The target is a 4'-phosphopantetheinyl transferase domain-containing protein from Bacillota, with this sequence: MALIYLKVNPSNTDELISDAYSLYNDLFNPGDKPASSIKIFREGGKPEIEGFQGYISVSHSNNIYACIIDDSPVGIDVEIHRDLDFTKISKRFFPQIISNSLDFYKHWCRAEAIAKSRNIPLIYTLNMNLEKEAKVIDVFENMTICYESCSIPILYYKP

The starting design is a 64-residue minibinder: MAKLKVTLKDVEKLGSKKYYRVEATIETPKGKAEITMLLENFSEDNEEKIIDEVGKTAKEVFKL

Predicted complex (target, then binder):
Amino acid sequence: MALIYLKVNPSNTDELISDAYSLYNDLFNPGDKPASSIKIFREGGKPEIEGFQGYISVSHSNNIYACIIDDSPVGIDVEIHRDLDFTKISKRFFPQIISNSLDFYKHWCRAEAIAKSRNIPLIYTLNMNLEKEAKVIDVFENMTICYESCSIPILYYKP
Amino acid sequence: MAKLKVTLKDVEKLGSKKYYRVEATIETPKGKAEITMLLENFSEDNEEKIIDEVGKTAKEVFKL
Repeated sequence: MALIYLKVNPSNTDELISDAYSLYNDLFNPGDKPASSIKIFREGGKPEIEGFQGYISVSHSNNIYACIIDDSPVGIDVEIHRDLDFTKISKRFFPQIISNSLDFYKHWCRAEAIAKSRNIPLIYTLNMNLEKEAKVIDVFENMTICYESCSIPILYYKP
Repeated sequence: MAKLKVTLKDVEKLGSKKYYRVEATIETPKGKAEITMLLENFSEDNEEKIIDEVGKTAKEVFKL
């Protein structure tokens, strides 16, 4: 079971990860004592928790931060939509030209999530056909959340 | 302002009953999605309050 932890304006990314990890253990390891402190390190550019056998990915856009945790490899990307030259960017980096915001960010977010979960450089995942690869949580026009996980996530929002 | 309809699919208490895992369909004029959310600390677990809280959370997270 995967957890997506969303927070507005966390004090820092390590606090976000610590809070998400505490909730993850409370949900999936009930009866275990919460760690009084955790050690987080980033040797490969990705956050890892000392002594945790699972996987973590983080992302933010503006003031919204996301952390995904699971026992299997994960990736997450959050994008607040901006006005960009979608045609020019997609012509350069995507396998197909995309001229609208929603489809552009769905592709970009999928590429980022997969790059993180599979340790593949973004330039390569942007140029992949990703339509069926990463899941999109986007029913609304201003933000896209994409994740890659073997599990269906539970979404938790902490304002 | 977009109108939002919430339909509950399932509600389960988790973590020594501190949390509710809520499966819901969220529907707007622009589309619909199925979402699983974690909600905490209801004084009562009545369905109408759960629907209201899912709707508030979706609006705040997704800027409806």

The site centers on a target strand running from Ile154 to Tyr157, which pairs with the binder's third strand through backbone hydrogen bonds. On one side is a target helix carrying Leu23, Asp26 and Leu27, and on the other is a target loop running from Val136 to Asn142.

Every structure and outcome here comes from computer prediction, with nothing measured in the lab. Each variant is built on the best design so far, which I call the template, and compared with it.

The first variant is L38Y. Leu38, on the binder's third strand, rests against target Leu23, Leu27, Ile154 and Tyr156, and its backbone hydrogen-bonds with target Leu155. The way I see it, L38Y is a large loss for predicted binding. The model cannot place this variant reliably, so there are no new contacts to read. Tyrosine's rigid ring and polar hydroxyl probably fit poorly in a greasy pocket that accommodates leucine.

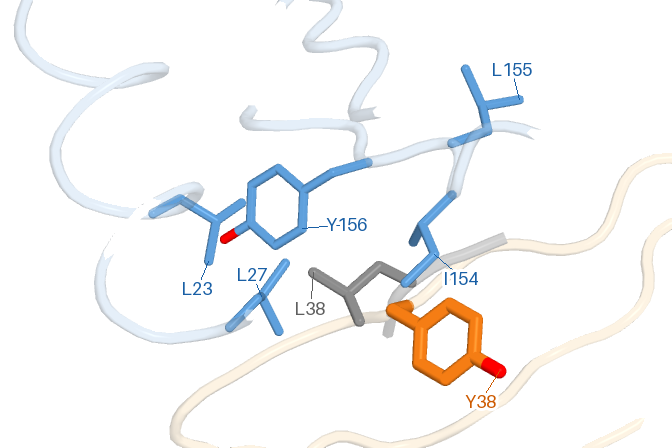
L38Y among target Leu23, Leu27, Ile154, Leu155 and Tyr156, with the old side chain gray, the new one orange and the target's residues blue. Only one of the repeated predictions is pictured each time, with dashes for its possible hydrogen bonds; the text counts only contacts that most of the models share.

Next, K30R joins L38Y. Lys30, in a binder loop, lies against target Glu141 and forms a salt bridge with it, while Leu38 fills its pocket. Predicted affinity class for the pair: severely compromised. The binding position is again uncertain. Arginine keeps the positive charge and evidently offers no rescue, but since L38Y does so badly alone, we learn little else about position 30.

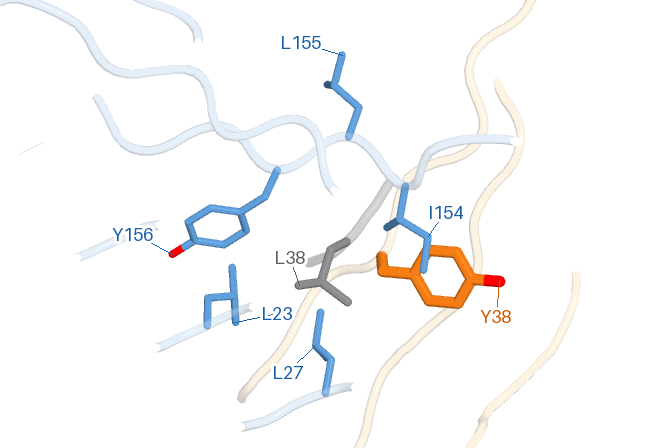
L38Y near target Leu23, Leu27 and Ile154 to Tyr156, with the variant laid onto the earlier design's pose.

L38K comes with E60D, replacing the pocket leucine and shortening Glu60, which leans on target Tyr157 from the binder's helix. Against the template, this variant loses heavily on predicted affinity. No dependable complex emerges. Burying lysine's charge among hydrophobic side chains is the likelier cost, though the shorter aspartate may contribute.

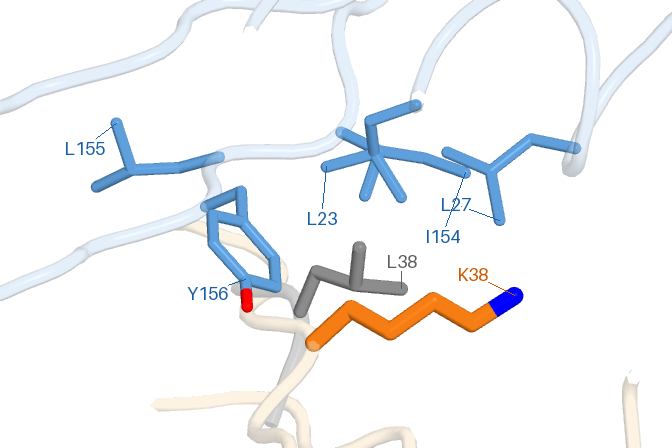
L38K beside target Leu23, Leu27 and Ile154 to Tyr156.

Another variant combines K32P and L38V. On the binder's third strand, Lys32 only grazes target Val139, while Leu38 reaches into the pocket beside the target helix. Summary for the pair: a predicted setback. The docking is too uncertain to interpret. Valine is hydrophobic but may be too short, and proline, lacking a backbone NH, could disturb the strand.

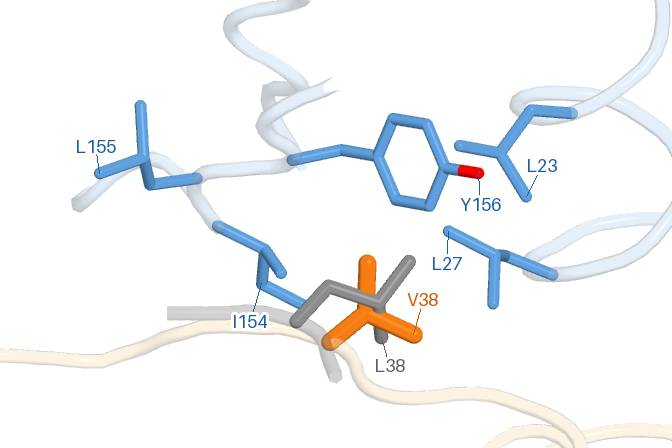
L38V with target Leu23, Leu27 and Ile154 to Tyr156.

K32I and F62V are tried together. Binder Lys32 has just that light touch on target Val139, and Phe62, on the binder's helix, nestles against target Ile137, Phe140 and Met143. I read this as a loss for predicted binding. The model settles on no clear arrangement. Shrinking a large ring to valine plausibly leaves a hydrophobic patch uncovered, although the two substitutions cannot be separated.

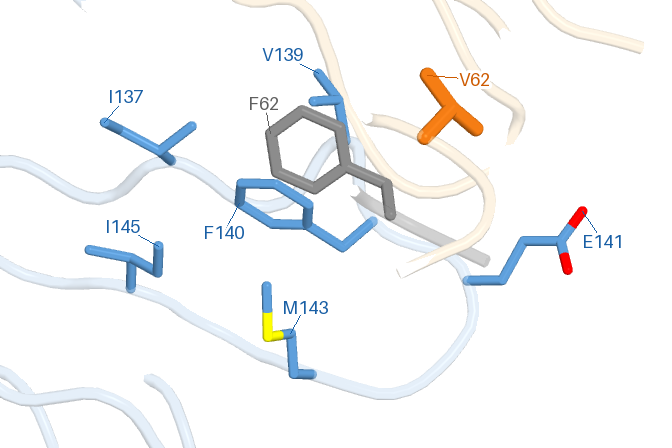
F62V near target Ile137, Phe140, Met143 and Ile145.

R21Q and I26V both fall on the binder's second strand, where Arg21 lies across target Ile154 and Ile26 meets target Phe140. Predicted affinity class for this variant: compromised. Its placement is unreliable, so contacts cannot explain the result. Both new side chains are shorter, and either might give up useful packing.

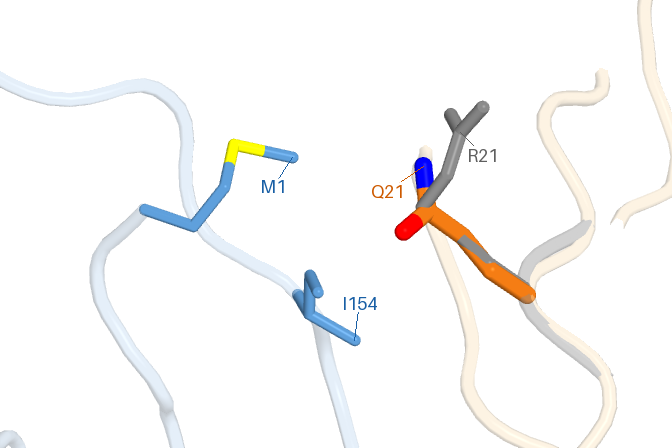
R21Q with target Met1 and Ile154.

Then come E40M and L64R. Binder Glu40, on the third strand, both touches and hydrogen-bonds to target Tyr156, and the binder's terminal Leu64 rests on target Phe140. Against the template, the variant loses on predicted affinity by a wide margin. There is no trustworthy model of the complex. Methionine is a poor substitute for a carboxylate as a hydrogen-bond partner, and arginine brings charge to a hydrophobic contact, so either could be responsible.

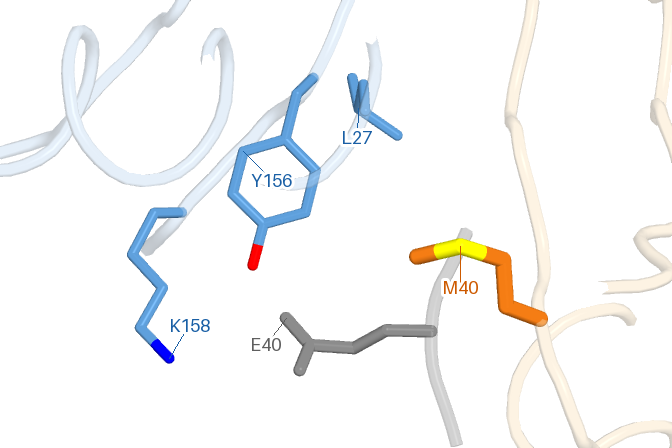
E40M near target Leu27, Tyr156 and Lys158, with the variant laid onto the earlier design's pose.

K18N is paired with T36V. Lys18, in a binder loop, forms a salt bridge with target Asp26. Thr36, on the binder's third strand, sits against target Ile154 and shares a backbone hydrogen bond with target Leu155. Summary for K18N with T36V: a predicted improvement, and both carry into the new template.

Binder Val36 keeps threonine's contacts. Asn18 makes no lasting contact, but neighboring Lys17 takes over the salt bridge. Elsewhere, binder Leu4 and Ile26 leave target Phe140, and binder Ala33 leaves target Val139. Swapping a hydroxyl for a methyl beside an isoleucine is an appealing explanation, especially as valine favors strands, but neither substitution is tested alone.

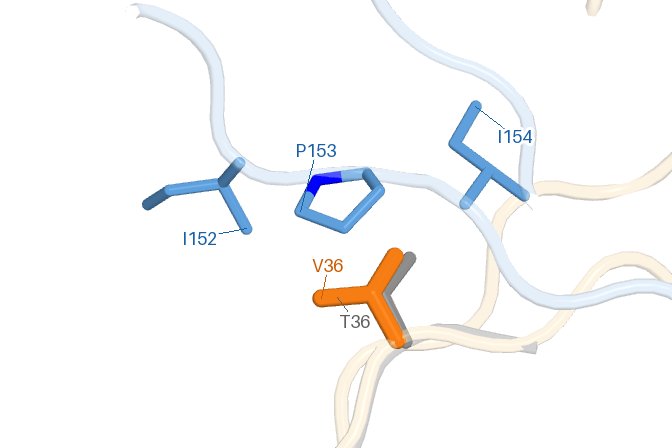
T36V beside target Ile152, Pro153 and Ile154.

On this template, I35V and E40W alter the binder's third strand. Ile35 brushes target Ile137 and Leu155, and Glu40 makes its hydrogen bond to target Tyr156. As I see it, the pair is a large loss for predicted binding. The model finds no convincing way to dock it. Like methionine, tryptophan removes the carboxylate, and it adds considerable bulk, though trimming Ile35 could matter too.

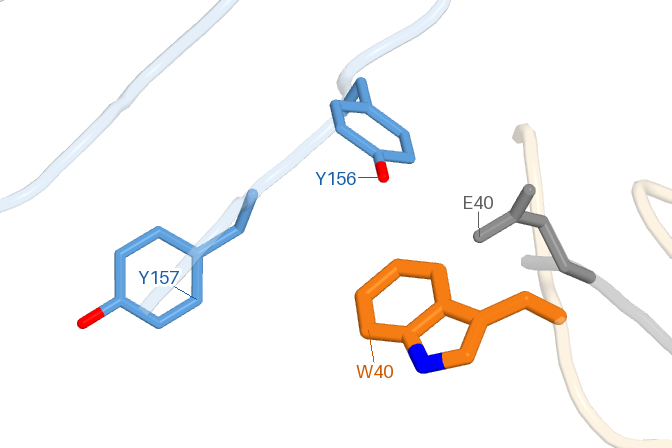
E40W next to target Tyr156 and Tyr157.

L38A, on its own, cuts back the binder side chain that touches target Leu23, Leu27, Ile154 and Tyr156. Predicted affinity class for L38A: compromised. Ala38 keeps the backbone hydrogen bond with target Leu155 but loses all of that side-chain packing, and a new contact between binder Met37 and target Leu155 does not compensate. With the strands still paired, the likely cost is the emptied pocket.

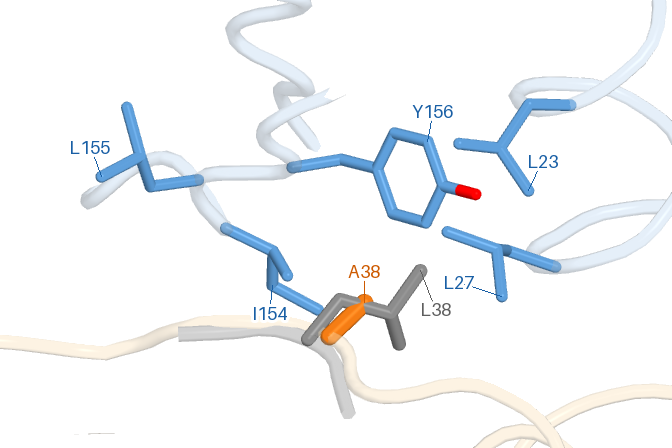
L38A facing target Leu23, Leu27 and Ile154 to Tyr156.

L38H and E40K replace the binder's pocket leucine and the glutamate bonded to target Tyr156. Against the template, this variant falls far behind on predicted affinity. Its position on the target is unresolved. Histidine brings a polar ring to a hydrophobic spot and lysine reverses the charge at position 40, so both are plausible causes.

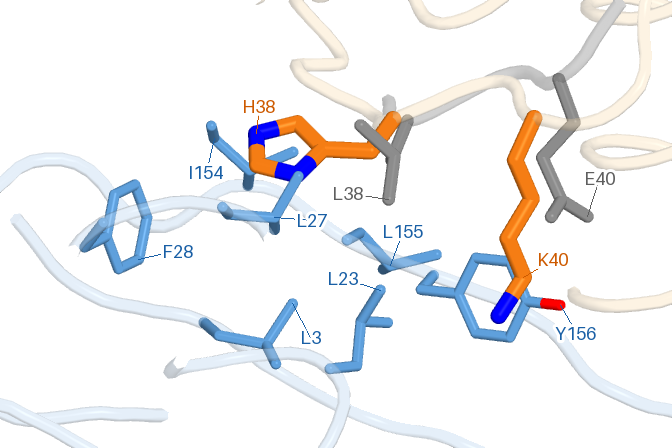
L38H and E40K near target Leu23, Leu27, Ile154 and Tyr156, with the variant laid onto the earlier design's pose.

The next pair is L14Y and F62M. In this template, binder loop residue Leu14 skims target Leu27 and Ile154, while binder Phe62 contacts target Ile137 and Phe140. Summary for the pair: a predicted setback.

Binder Tyr14 settles onto target Leu27, and Met62 keeps target Phe140 but lets go of Ile137. Nearby, binder Thr28 and Leu64 lose target Phe140, while binder Val61 gains it, Ile26 reaches target Val139 and Leu64 moves to target Ile64. Flexible methionine may anchor this region less well than phenylalanine, though Tyr14 could share the blame.

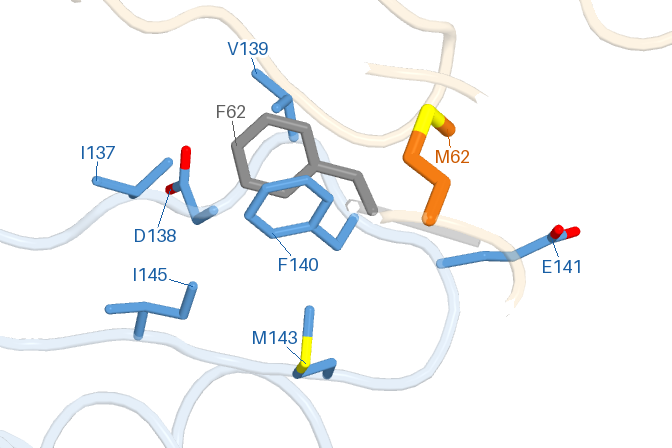
F62M near target Ile137, Phe140, Met143 and Ile145.

F62Y and L64E change the binder's C-terminal end, where Phe62 touches target Ile137 and both residues touch target Phe140. To my eye, this is a loss for predicted binding. The binder shifts, leaving Tyr62 just grazing target Asp138 and Glu64 with no stable partner. Binder Ser16 now hydrogen-bonds to target Asp26 and Met37 meets target Leu155, but the Lys17 salt bridge and the packing of binder Thr28 and Lys30 disappear. Added polarity probably suits this hydrophobic patch poorly.

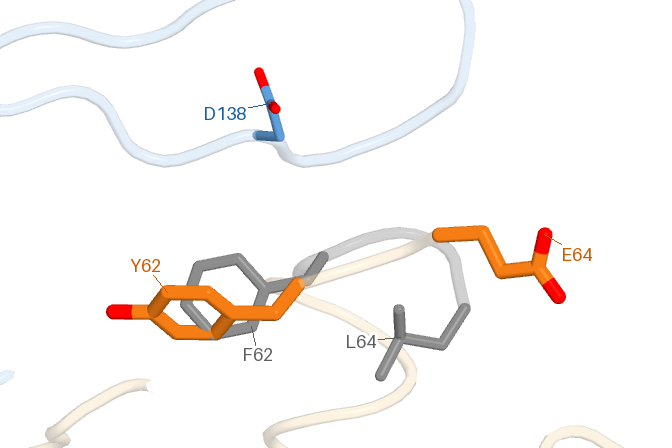
F62Y and L64E with target Asp138, showing the old binder laid onto the new pose.

V61A shortens a residue on the binder's helix that contacts target Leu6 and Tyr157. Against the template, the V61A variant wins on predicted affinity and is carried forward. Ala61 gives up target Leu6 but keeps Tyr157, and neighboring binder Phe62 gains target Ile145 and Leu155. The smaller side chain may let the phenylalanine seat more deeply, and alanine also suits a helix better than valine does.

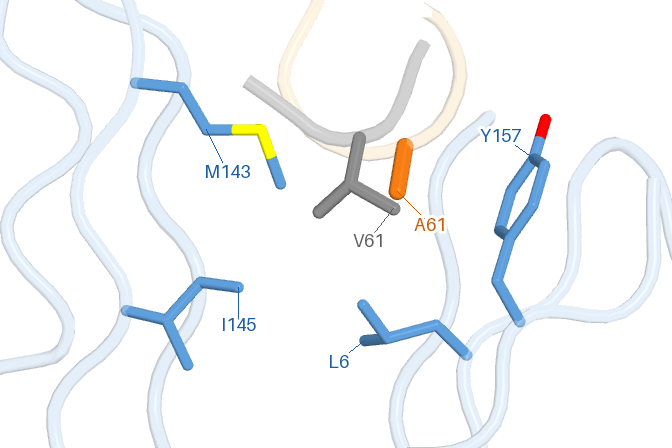
V61A among target Leu6, Met143, Ile145 and Tyr157.

A2T arrives with A33Q. Ala2, near the binder's N-terminus, has no consistent target contact, and Ala33, on the third strand, now sits against target Phe140. Summary for A2T with A33Q: a predicted improvement, so both join the template. Binder Thr2 only brushes target Glu141, whereas Gln33 lies along target Ile137 and hydrogen-bonds to the backbone of target Val136. Glutamine's reach and amide tip make it the likelier contributor, although no variant isolates it.

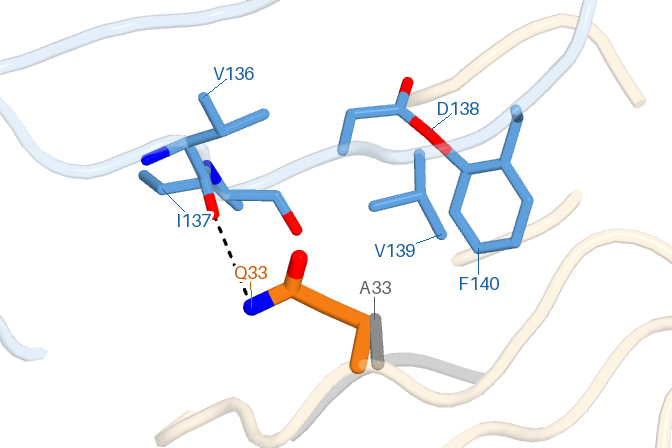
A33Q beside the target loop from Val136 to Phe140.

S16N and E34D affect a binder loop and the third strand, at positions with no persistent target contact. The way I see it, the pair is a non-event for predicted binding, and the template stays. Neither new residue engages the target, which is probably why these conservative swaps matter so little.

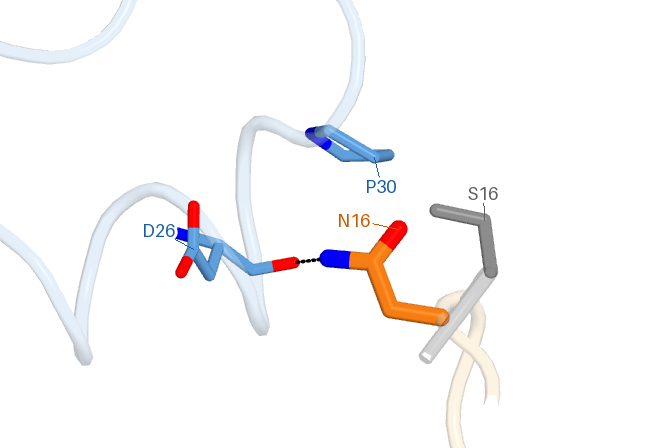
S16N with target Asp26 and Pro30.

T28E is combined with F62Y. Thr28, on the binder's second strand, touches target Phe140, and binder Phe62 now sits among target Ile137, Ile145 and Leu155. Predicted affinity class for the pair: severely compromised.

The binder moves, with Glu28 skimming target Asp138 and Val139, and Tyr62 displaced to target Val139 and Glu141. Binder Ser16 and Gln33 find new contacts, but the Lys17 salt bridge breaks and binder Glu60 and Ala61 leave target Tyr157. Both tyrosine variants vacate phenylalanine's spot, suggesting that the hydroxyl is unwelcome there. Glutamate near an acidic target loop may add to the cost.

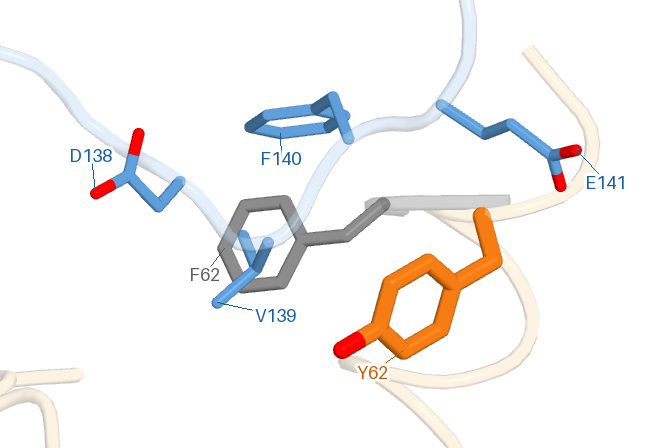
F62Y near target Asp138 to Glu141, with the old binder laid onto the new pose.

T57I and A61R enlarge binder helix residues that both rest on target Tyr157. Against the template, the variant loses badly on predicted affinity. In a shifted complex, Ile57 has no regular contact, while Arg61 touches target Tyr157 and Pro159 and makes a backbone hydrogen bond with Tyr157. Binder Phe62 trades target Ile145 for Tyr157, and binder Thr28 and Glu60 lose their packing. Extra bulk probably pushes the helix out of place, consistent with the benefit of alanine at position 61.

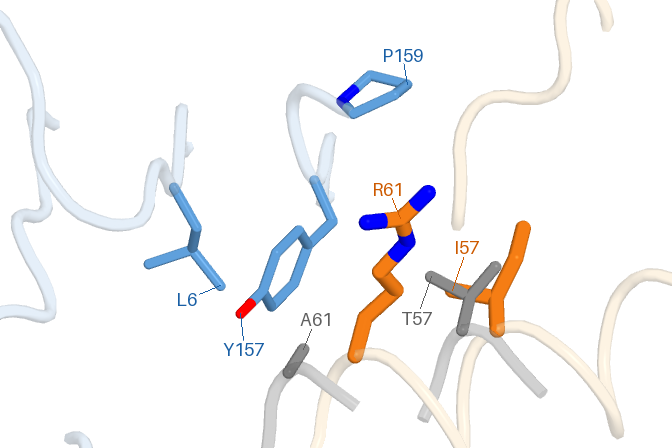
A61R and T57I with target Leu6, Tyr157 and Pro159.

L14P goes with V36A. Binder Leu14 lightly touches target Leu27 and Ile154, and binder Val36 lies on target Ile154 while pairing with the backbone of Leu155. Summary for the pair: a large predicted setback. Ala36 keeps both contacts, but Pro14 loses touch and binder Tyr19 comes off target Leu27, despite a new salt bridge from binder Glu40 to target Lys158. These changes only partly explain so large a drop. Proline may distort its loop, and alanine may support the strand less well.

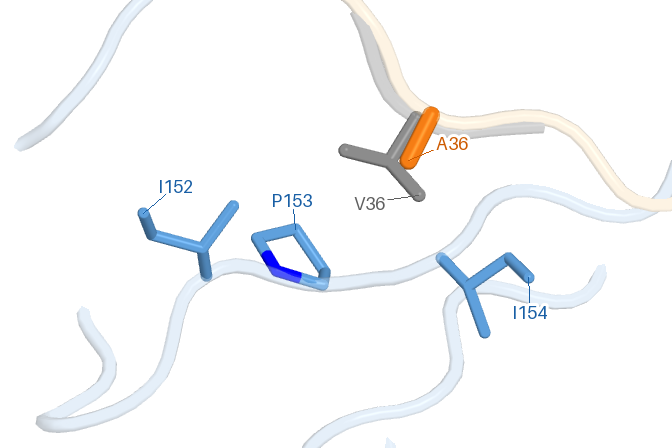
V36A beside target Ile152, Pro153 and Ile154.

The best design overall carries A2T, K18N, A33Q, T36V and V61A. It is predicted to bind far better than the start, with a confidently modeled interface, and its sequence is: MTKLKVTLKDVEKLGSKNYYRVEATIETPKGKQEIVMLLENFSEDNEEKIIDEVGKTAKEAFKL

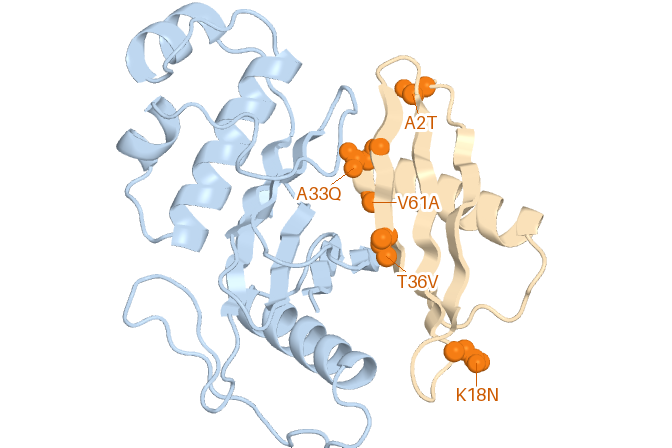
The whole final complex, with the target pale blue, the binder pale orange and the side chains that differ from the start as orange spheres.

For this target, the predictions favor a binder strand that pairs with the backbone of target Leu155 and sets a leucine at position 38 against target Leu23, Leu27, Ile154 and Tyr156. Every variant that replaces that leucine fares worse. They also favor a small residue at binder position 61, against target Tyr157, and a phenylalanine at 62 that reaches target Ile137, Ile145 and Leu155.

Support for the other positions is less direct, since they change only in pairs or not at all. The preferred binder has valine at 36 over target Ile154, glutamine at 33 reaching the backbone of target Val136, and glutamate at 40 bonding to target Tyr156. Its Lys17 and Tyr19 engage target Asp26, while its Thr28 and Leu64 cover target Phe140.

The predictions argue against rings, charges or shorter side chains at binder position 38. More tentatively, they disfavor a hydroxyl on the ring at 62, charge at 28 or 64, losing the carboxylate at 40, and extra bulk where the binder's helix meets target Tyr157.